Replacements in an antibody Fv designed against a Halobacteriales glyoxalase/bleomycin resistance protein

Target, glyoxalase/bleomycin resistance protein: MNLLDGVYETHVDVADLERAMVFYGDTLGLELGRHEQERKIAFYFTGTPRSMLGVWEKADPKQSHFAFRVAEENVDDMLPFLEDRGIEPRAAFGVEPDEPIVHPWMPSATVYFSDPDGNSLELLADLSDDPDPDGQPMPLSEWRERRE

Starting Fv, with each chain numbered sequentially: VH: EVQLQESGPSLVKPSQTLSLTCSVTGDSVSDGRWSWIRKFPGNKLEYMGYINNSGYTIYHPSLKSRISITRDTSKNQYYLQLNSVTTEDTATYYCARGILKYWGQGTSVTVSS VL: DIVLTQSPATLSVTPGDSVSLSCRASQSIKSQLHWYQQKSHESPRLLIKYTKRLLSGIPSRFSGSGSGTDFTLSINSVETEDFGMYFCQQSRSALRTFGGGTKLEIK

The two are predicted to dock like this:
Amino acid sequence: MNLLDGVYETHVDVADLERAMVFYGDTLGLELGRHEQERKIAFYFTGTPRSMLGVWEKADPKQSHFAFRVAEENVDDMLPFLEDRGIEPRAAFGVEPDEPIVHPWMPSATVYFSDPDGNSLELLADLSDDPDPDGQPMPLSEWRERRE
Amino acid sequence: EVQLQESGPSLVKPSQTLSLTCSVTGDSVSDGRWSWIRKFPGNKLEYMGYINNSGYTIYHPSLKSRISITRDTSKNQYYLQLNSVTTEDTATYYCARGILKYWGQGTSVTVSS
Amino acid sequence: DIVLTQSPATLSVTPGDSVSLSCRASQSIKSQLHWYQQKSHESPRLLIKYTKRLLSGIPSRFSGSGSGTDFTLSINSVETEDFGMYFCQQSRSALRTFGGGTKLEIK
């Protein structure tokens, strides 16, 4: 299929836009595209090719999930990136969150974390290894060990 | 809140099998990484190996022919078995979880005839 | 095997002194280096994870720095409770390894 070329935009709800702008802008380092103060919305550019995250203040925010793409050569920098910013990684799939978690079917390596409002976020790197469609999530060091 | 407690013999004869149990409360052994570490006389630590949430195991290469780490999720315990012990296996044995944030109190094992 | 070499083996100091303990890895471990303290007759205690992240409840006089192969644990104004063994440990490889330890003792 050639018409759809990717996801350009999604949004997350937050309870406090200024707090969220500190997180997405200052802490994560995303480039602010537009701040609509009257509507309490901030739009951030999220990578190359260009994509966008809308951060919407709501009185009763719904929690969402979003993953940020990370280049494979930077996979080992994902946890340090969070550590340097005081962000705690979350456990997922019973796997200890002390290293990236591999989803063998893609394959990808990911680290889960949360924004201040409990939105579920990932730093996610596609891996160039052959996929294992039946494999279960595992720590990156075990993925590497199995491949020699 | 997570607590680990080692149990097993304090004296084992050379050539026998050392068997230790780690009893866990406050968390499930079916999640995370569950390790065995030992401290030799002279204050050296050795990471012996682990069993993780999927049952995958990693062992120190020098022990790989004689070590087994297993678990029983119904009892919320995991185990160390070390075959063919020698006096060089005399140590304090610890169980620990994760990036070794939670440790048991340790159990002293002497290998002596 | 990733070998961690700690130096010095023993460090003798007076309370109030500031000290630095070294851990050197045989290959890059990025920031996946953790520091433990073990006092006499106690289990090891995790002080710092991922090079510089201080665990809750650990005094702020402890800090960590470094990256790649060279890492440092610093104690600003050593207190009498700080004497004991200090170990580094890497989690870069599936096979975790410890350094040989540094004994911090009273002069």

All structures and effects on binding were computed, and none was measured by experiment.

Mutant 1. Heavy R33H with heavy N53Y greatly lowered predicted binding. In the parent, heavy R33 in CDR-H1 formed salt bridges with target D98 and E99, while heavy N53 in CDR-H2 hydrogen-bonded to the backbone of target F93 and lay against G94 and V95. Histidine is shorter than arginine and mostly uncharged, and tyrosine is much bulkier than asparagine, so either could have disturbed the grip on this target loop. The mutant could not be placed reliably, and the starting design remained the parent.

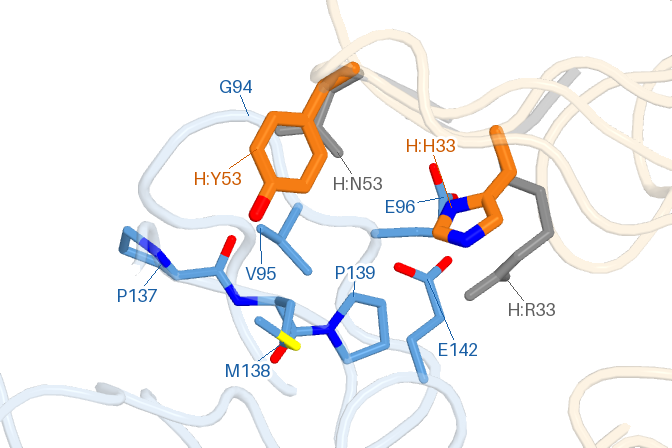
Heavy R33H and N53Y laid onto the parent's pose near target G94, V95, E96 and P139, with old side chains in gray, new ones in orange and target residues in blue. Each close-up shows one of several predicted models, with close polar atoms joined by dashes; the text goes by what most predictions agree on, which may be fewer bonds.

Mutant 2. With heavy D31E and light R53T, the Fv was expected to bind far less strongly. Heavy D31 in CDR-H1 had touched target G94, and light R53 in CDR-L2 had rested on target E83. No dependable pose emerged. Removing a positive charge beside an acidic helix was a plausible cause, although the longer heavy side chain may have contributed.

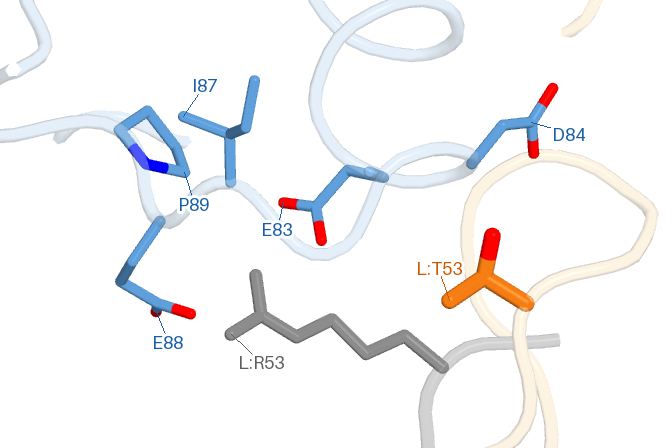
Light R53T near target E83, D84 and E88.

Mutant 3. After light Y50P, modelled binding moved downward. This CDR-L2 tyrosine had spanned a target helix and loop, contacting L79, E83 and D98 and hydrogen-bonding to the D98 backbone. The mutant's position was uncertain, but proline has neither the reach nor the hydroxyl of tyrosine and probably could not fill that role.

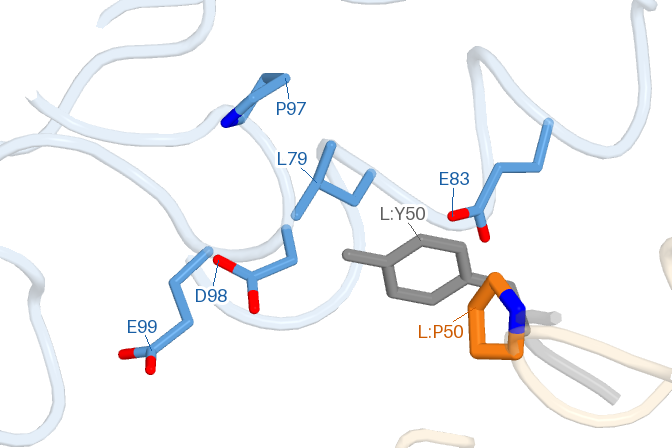
Light Y50P near target L79, E83 and D98.

Mutant 4. Heavy R33K with light Y50K made predicted binding much weaker, and no trustworthy complex was obtained. Lysine preserved the charge of heavy R33 but lacked the forked guanidinium group suited to engaging both target D98 and E99. At light 50 it removed the ring lying against target L79 and E83. Extra positive charge was thus no guarantee of a gain on this acidic surface.

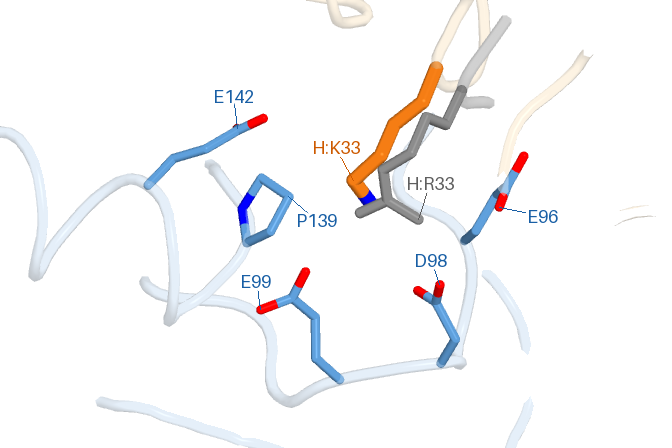
Heavy R33K near target E96, D98 and E99.

Mutant 5. After heavy G32A, the Fv likely bound far more loosely. The CDR-H1 glycine had made a backbone-to-backbone hydrogen bond with target G94, which alanine could in principle also make. The mutant had no reliable pose, and the contacts did not explain so large a loss.

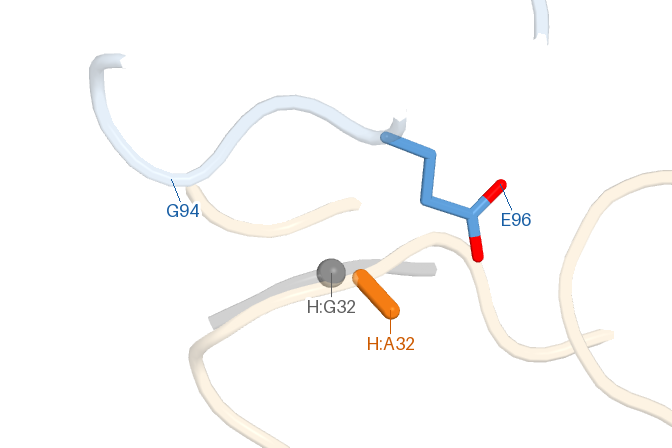
Heavy G32A near target G94 and E96.

Mutant 6. Heavy N53Y with heavy G98E sharply lowered predicted binding, again leaving the pose unresolved. Heavy G98 in CDR-H3 had only grazed target E96 and D98, and a glutamate there may have been repelled by both. The tyrosine also displaced the small amide that bonded to the target F93 backbone. The two effects could not be separated.

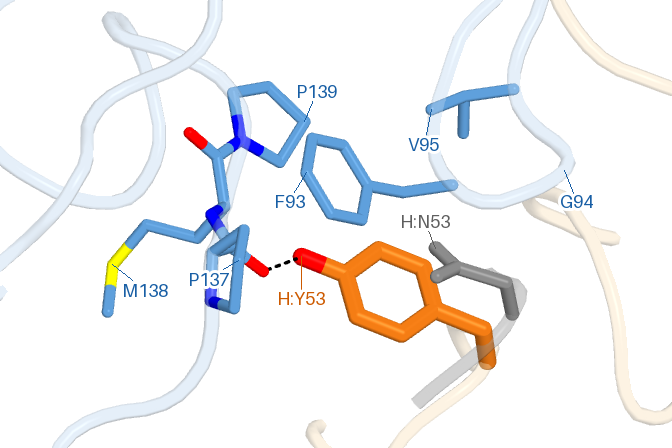
Heavy N53Y near target F93, G94, V95 and P139.

Mutant 7. Carrying light S31E and light R53E, the Fv was predicted to bind much less strongly. Light S31 in CDR-L1 had been at the edge of contact with target P80, and light R53 had lain on target E83. No pose was credible, but both replacements brought negative charge toward an already acidic helix, suggesting repulsion.

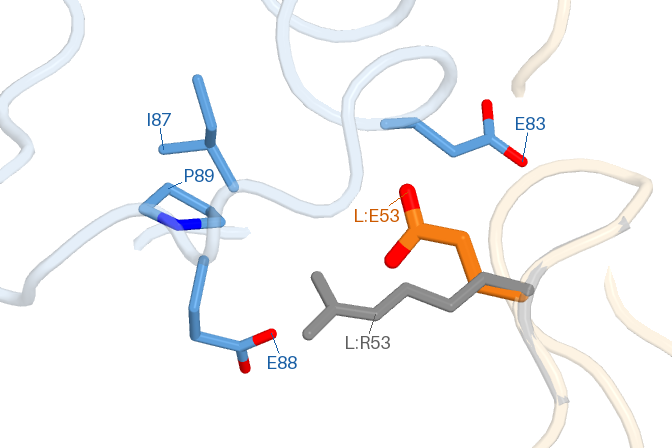
Light R53E laid onto the parent's pose near target E83 and E88.

Mutant 8. With heavy G32L and light K30H, modelled binding moved upward. Heavy L32 kept the backbone hydrogen bond to target G94 and added side-chain contact with E96. Light H30 in CDR-L1 stayed against target D76, as the lysine had, and gained a hydrogen bond to D77. Either addition could have helped, and the result showed that glycine was not required at heavy 32, despite the outcome with alanine. This mutant became the parent.

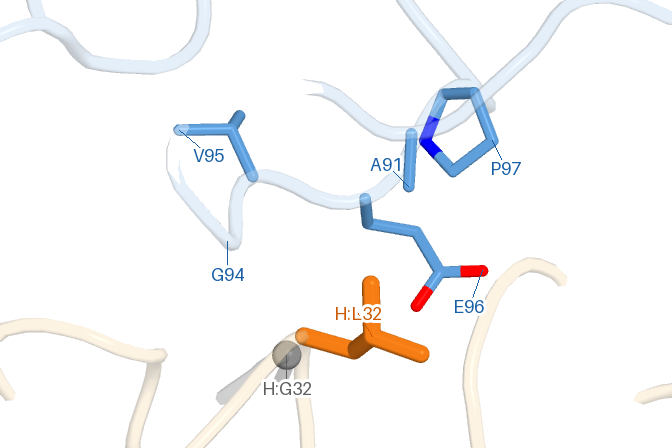
Heavy G32L near target G94, V95 and E96.

Mutant 9. Heavy I58L with light R92Y made predicted binding stronger. Heavy 58 in CDR-H2 scarcely reached target E145 before or after. In CDR-L3, light R92 had formed a salt bridge with target D76 but sat close to the like-charged R144, whereas the tyrosine lay against both. Relief of that repulsion may have outweighed the lost bridge, although this replacement was not tested alone. Nearby, light S31 gained contact with target P80, and light Q32 bonded to the D76 backbone. Heavy Y50 and light A94 lost packing on target E142, and heavy I99 lost a backbone hydrogen bond to target D98. Both replacements were carried forward.

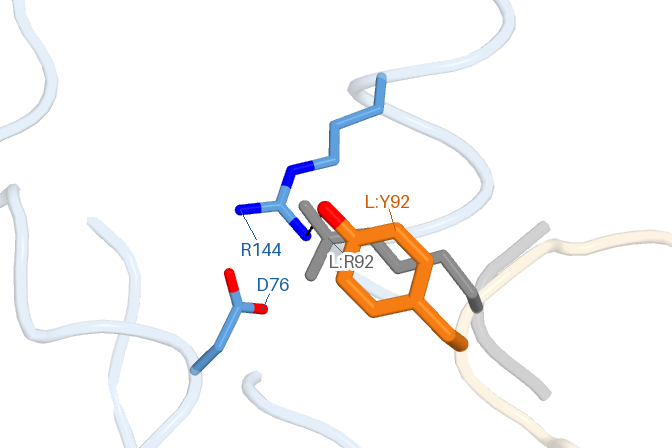
Light R92Y near target D76 and R144.

Mutant 10. After heavy N53F, the Fv likely bound much more loosely. The ring kept the asparagine's contacts with target G94 and V95 and even reached P139, but the hydrogen bond to the F93 backbone disappeared. This single replacement suggested that a small, well-placed polar group mattered more here than added hydrophobic surface, consistent with the earlier tyrosine mutants.

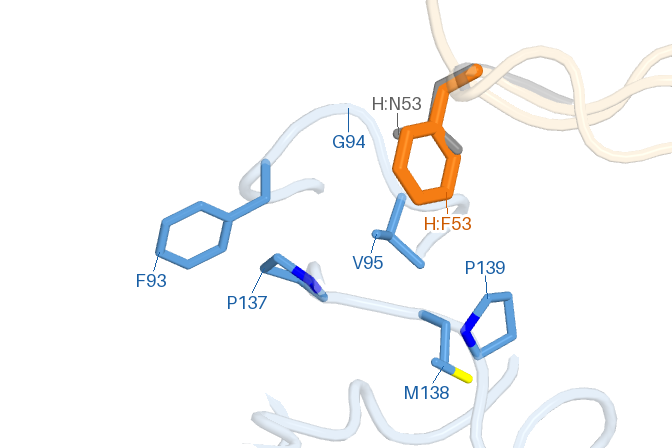
Heavy N53F near target F93, G94, V95 and P139.

Mutant 11. Heavy L32F with heavy R33H lowered predicted binding. The phenylalanine retained the leucine's interactions with target G94 and E96 and added A91 and V95. The histidine, however, touched only target P139, giving up the arginine's contact with E96 and its salt bridges to D98 and E99. Light R96 also lost its bridge to target D98, and heavy N53 its contact with target V95. Gains at heavy Y56, L58 and I99 did not compensate, probably because charge pairing with the acidic loop counted for more.

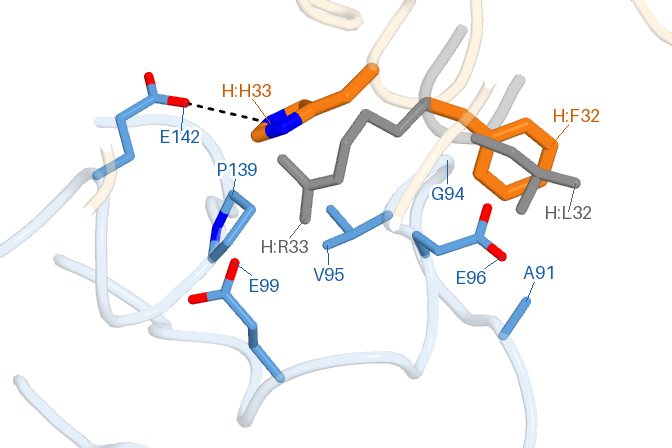
Heavy L32F and R33H near target A91, G94, E96, E99 and P139.

Mutant 12. With heavy D31N and heavy N53Y, the Fv was expected to bind far less strongly and could not be positioned with confidence. The first replacement removed a charge beside target G94 with little change in shape. The second again put a ring where asparagine had bonded to the target F93 backbone, and was the likelier cause given mutant 10.

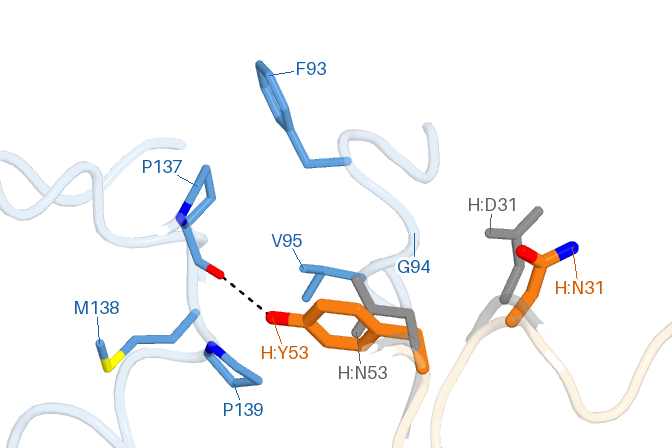
Heavy D31N and N53Y near target F93, G94 and V95.

Mutant 13. After light Q32L, modelled binding moved upward. This CDR-L1 position traded a hydrogen bond to the target D76 backbone for contact with P80, whose nonpolar ring plausibly suited leucine. Heavy I99 also regained its backbone hydrogen bond to target D98, and light A94 came against target E145. This mutant became the parent.

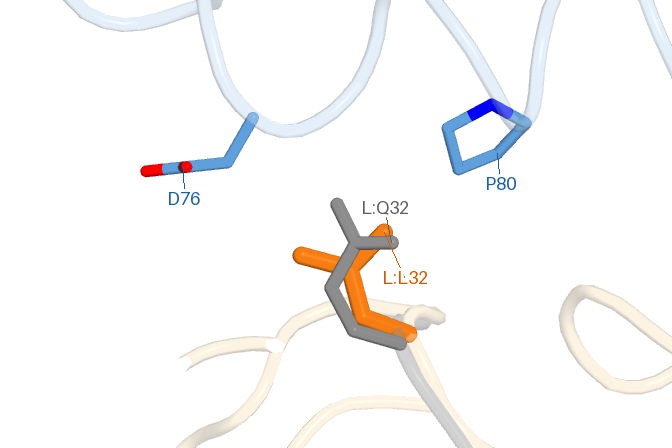
Light Q32L near target D76 and P80.

Mutant 14. Light L32M with light Y50R made predicted binding much weaker. The methionine left target P80 for E99. The arginine kept the tyrosine's contacts with target L79 and E83 and its bond to the D98 backbone, and formed a salt bridge with E83, but it too lost P80. Heavy R33 meanwhile lost its interactions with target E96 and its bridge to D98. These losses apparently outweighed the new bridge and added packing by heavy L32, Y56 and L58.

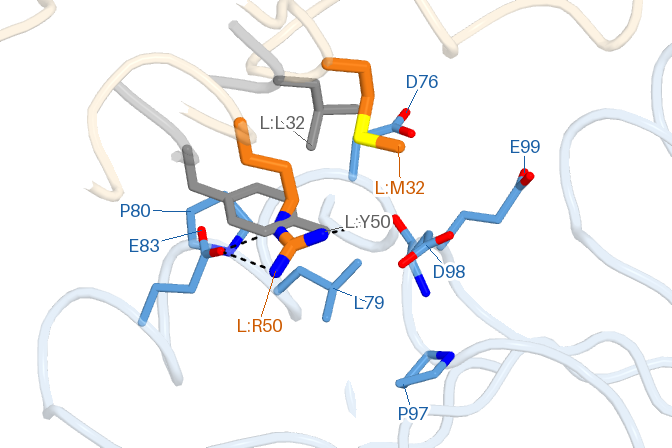
Light L32M and Y50R near target L79, P80, E83, D98 and E99.

The best design was mutant 13, which carried heavy G32L and I58L and light K30H, Q32L and R92Y. Its interface was modelled with confidence, and its predicted binding was far stronger than that of the starting Fv.

Final Fv: VH: EVQLQESGPSLVKPSQTLSLTCSVTGDSVSDLRWSWIRKFPGNKLEYMGYINNSGYTLYHPSLKSRISITRDTSKNQYYLQLNSVTTEDTATYYCARGILKYWGQGTSVTVSS VL: DIVLTQSPATLSVTPGDSVSLSCRASQSIHSLLHWYQQKSHESPRLLIKYTKRLLSGIPSRFSGSGSGTDFTLSINSVETEDFGMYFCQQSYSALRTFGGGTKLEIK

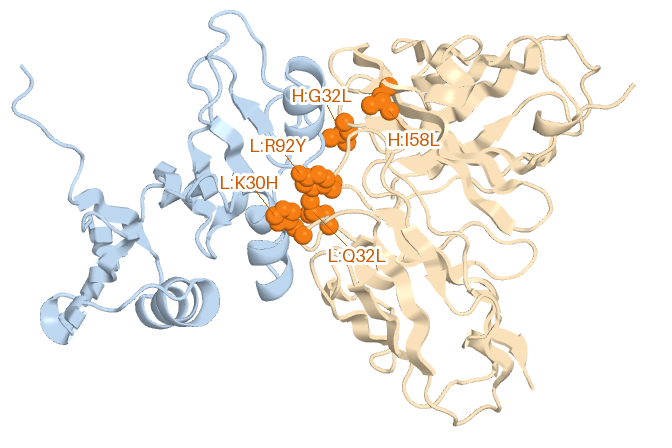
The final complex, with the target in pale blue, the Fv in pale orange and side chains that differ from the start as orange spheres.

Overall, the predictions favored positive charge at specific acidic sites. Heavy R33 and light R96 paired with target D98 and E99, heavy R97 with target E96, and light K49, K52 and R53 with the patch of target E83, D84 and E88. Along target F93 to E96, they favored backbone hydrogen bonds from heavy N53 and L32, with the leucine also packing on E96. Heavy Y50, N52 and Y56 supplied polar and aromatic partners for target E142. The target helix from D76 to E83 suited largely uncharged side chains: light Y50 across L79 and P80, light L32 on P80, and light H30 and Y92 on D76, the latter avoiding a positive charge near target R144. The predictions disfavored aromatic rings at heavy 53, alanine at heavy 32 and loss of the tyrosine at light 50. On the evidence of paired replacements only, they also disfavored giving up arginine at heavy 33 or light 53 and adding glutamates that faced the acidic surface.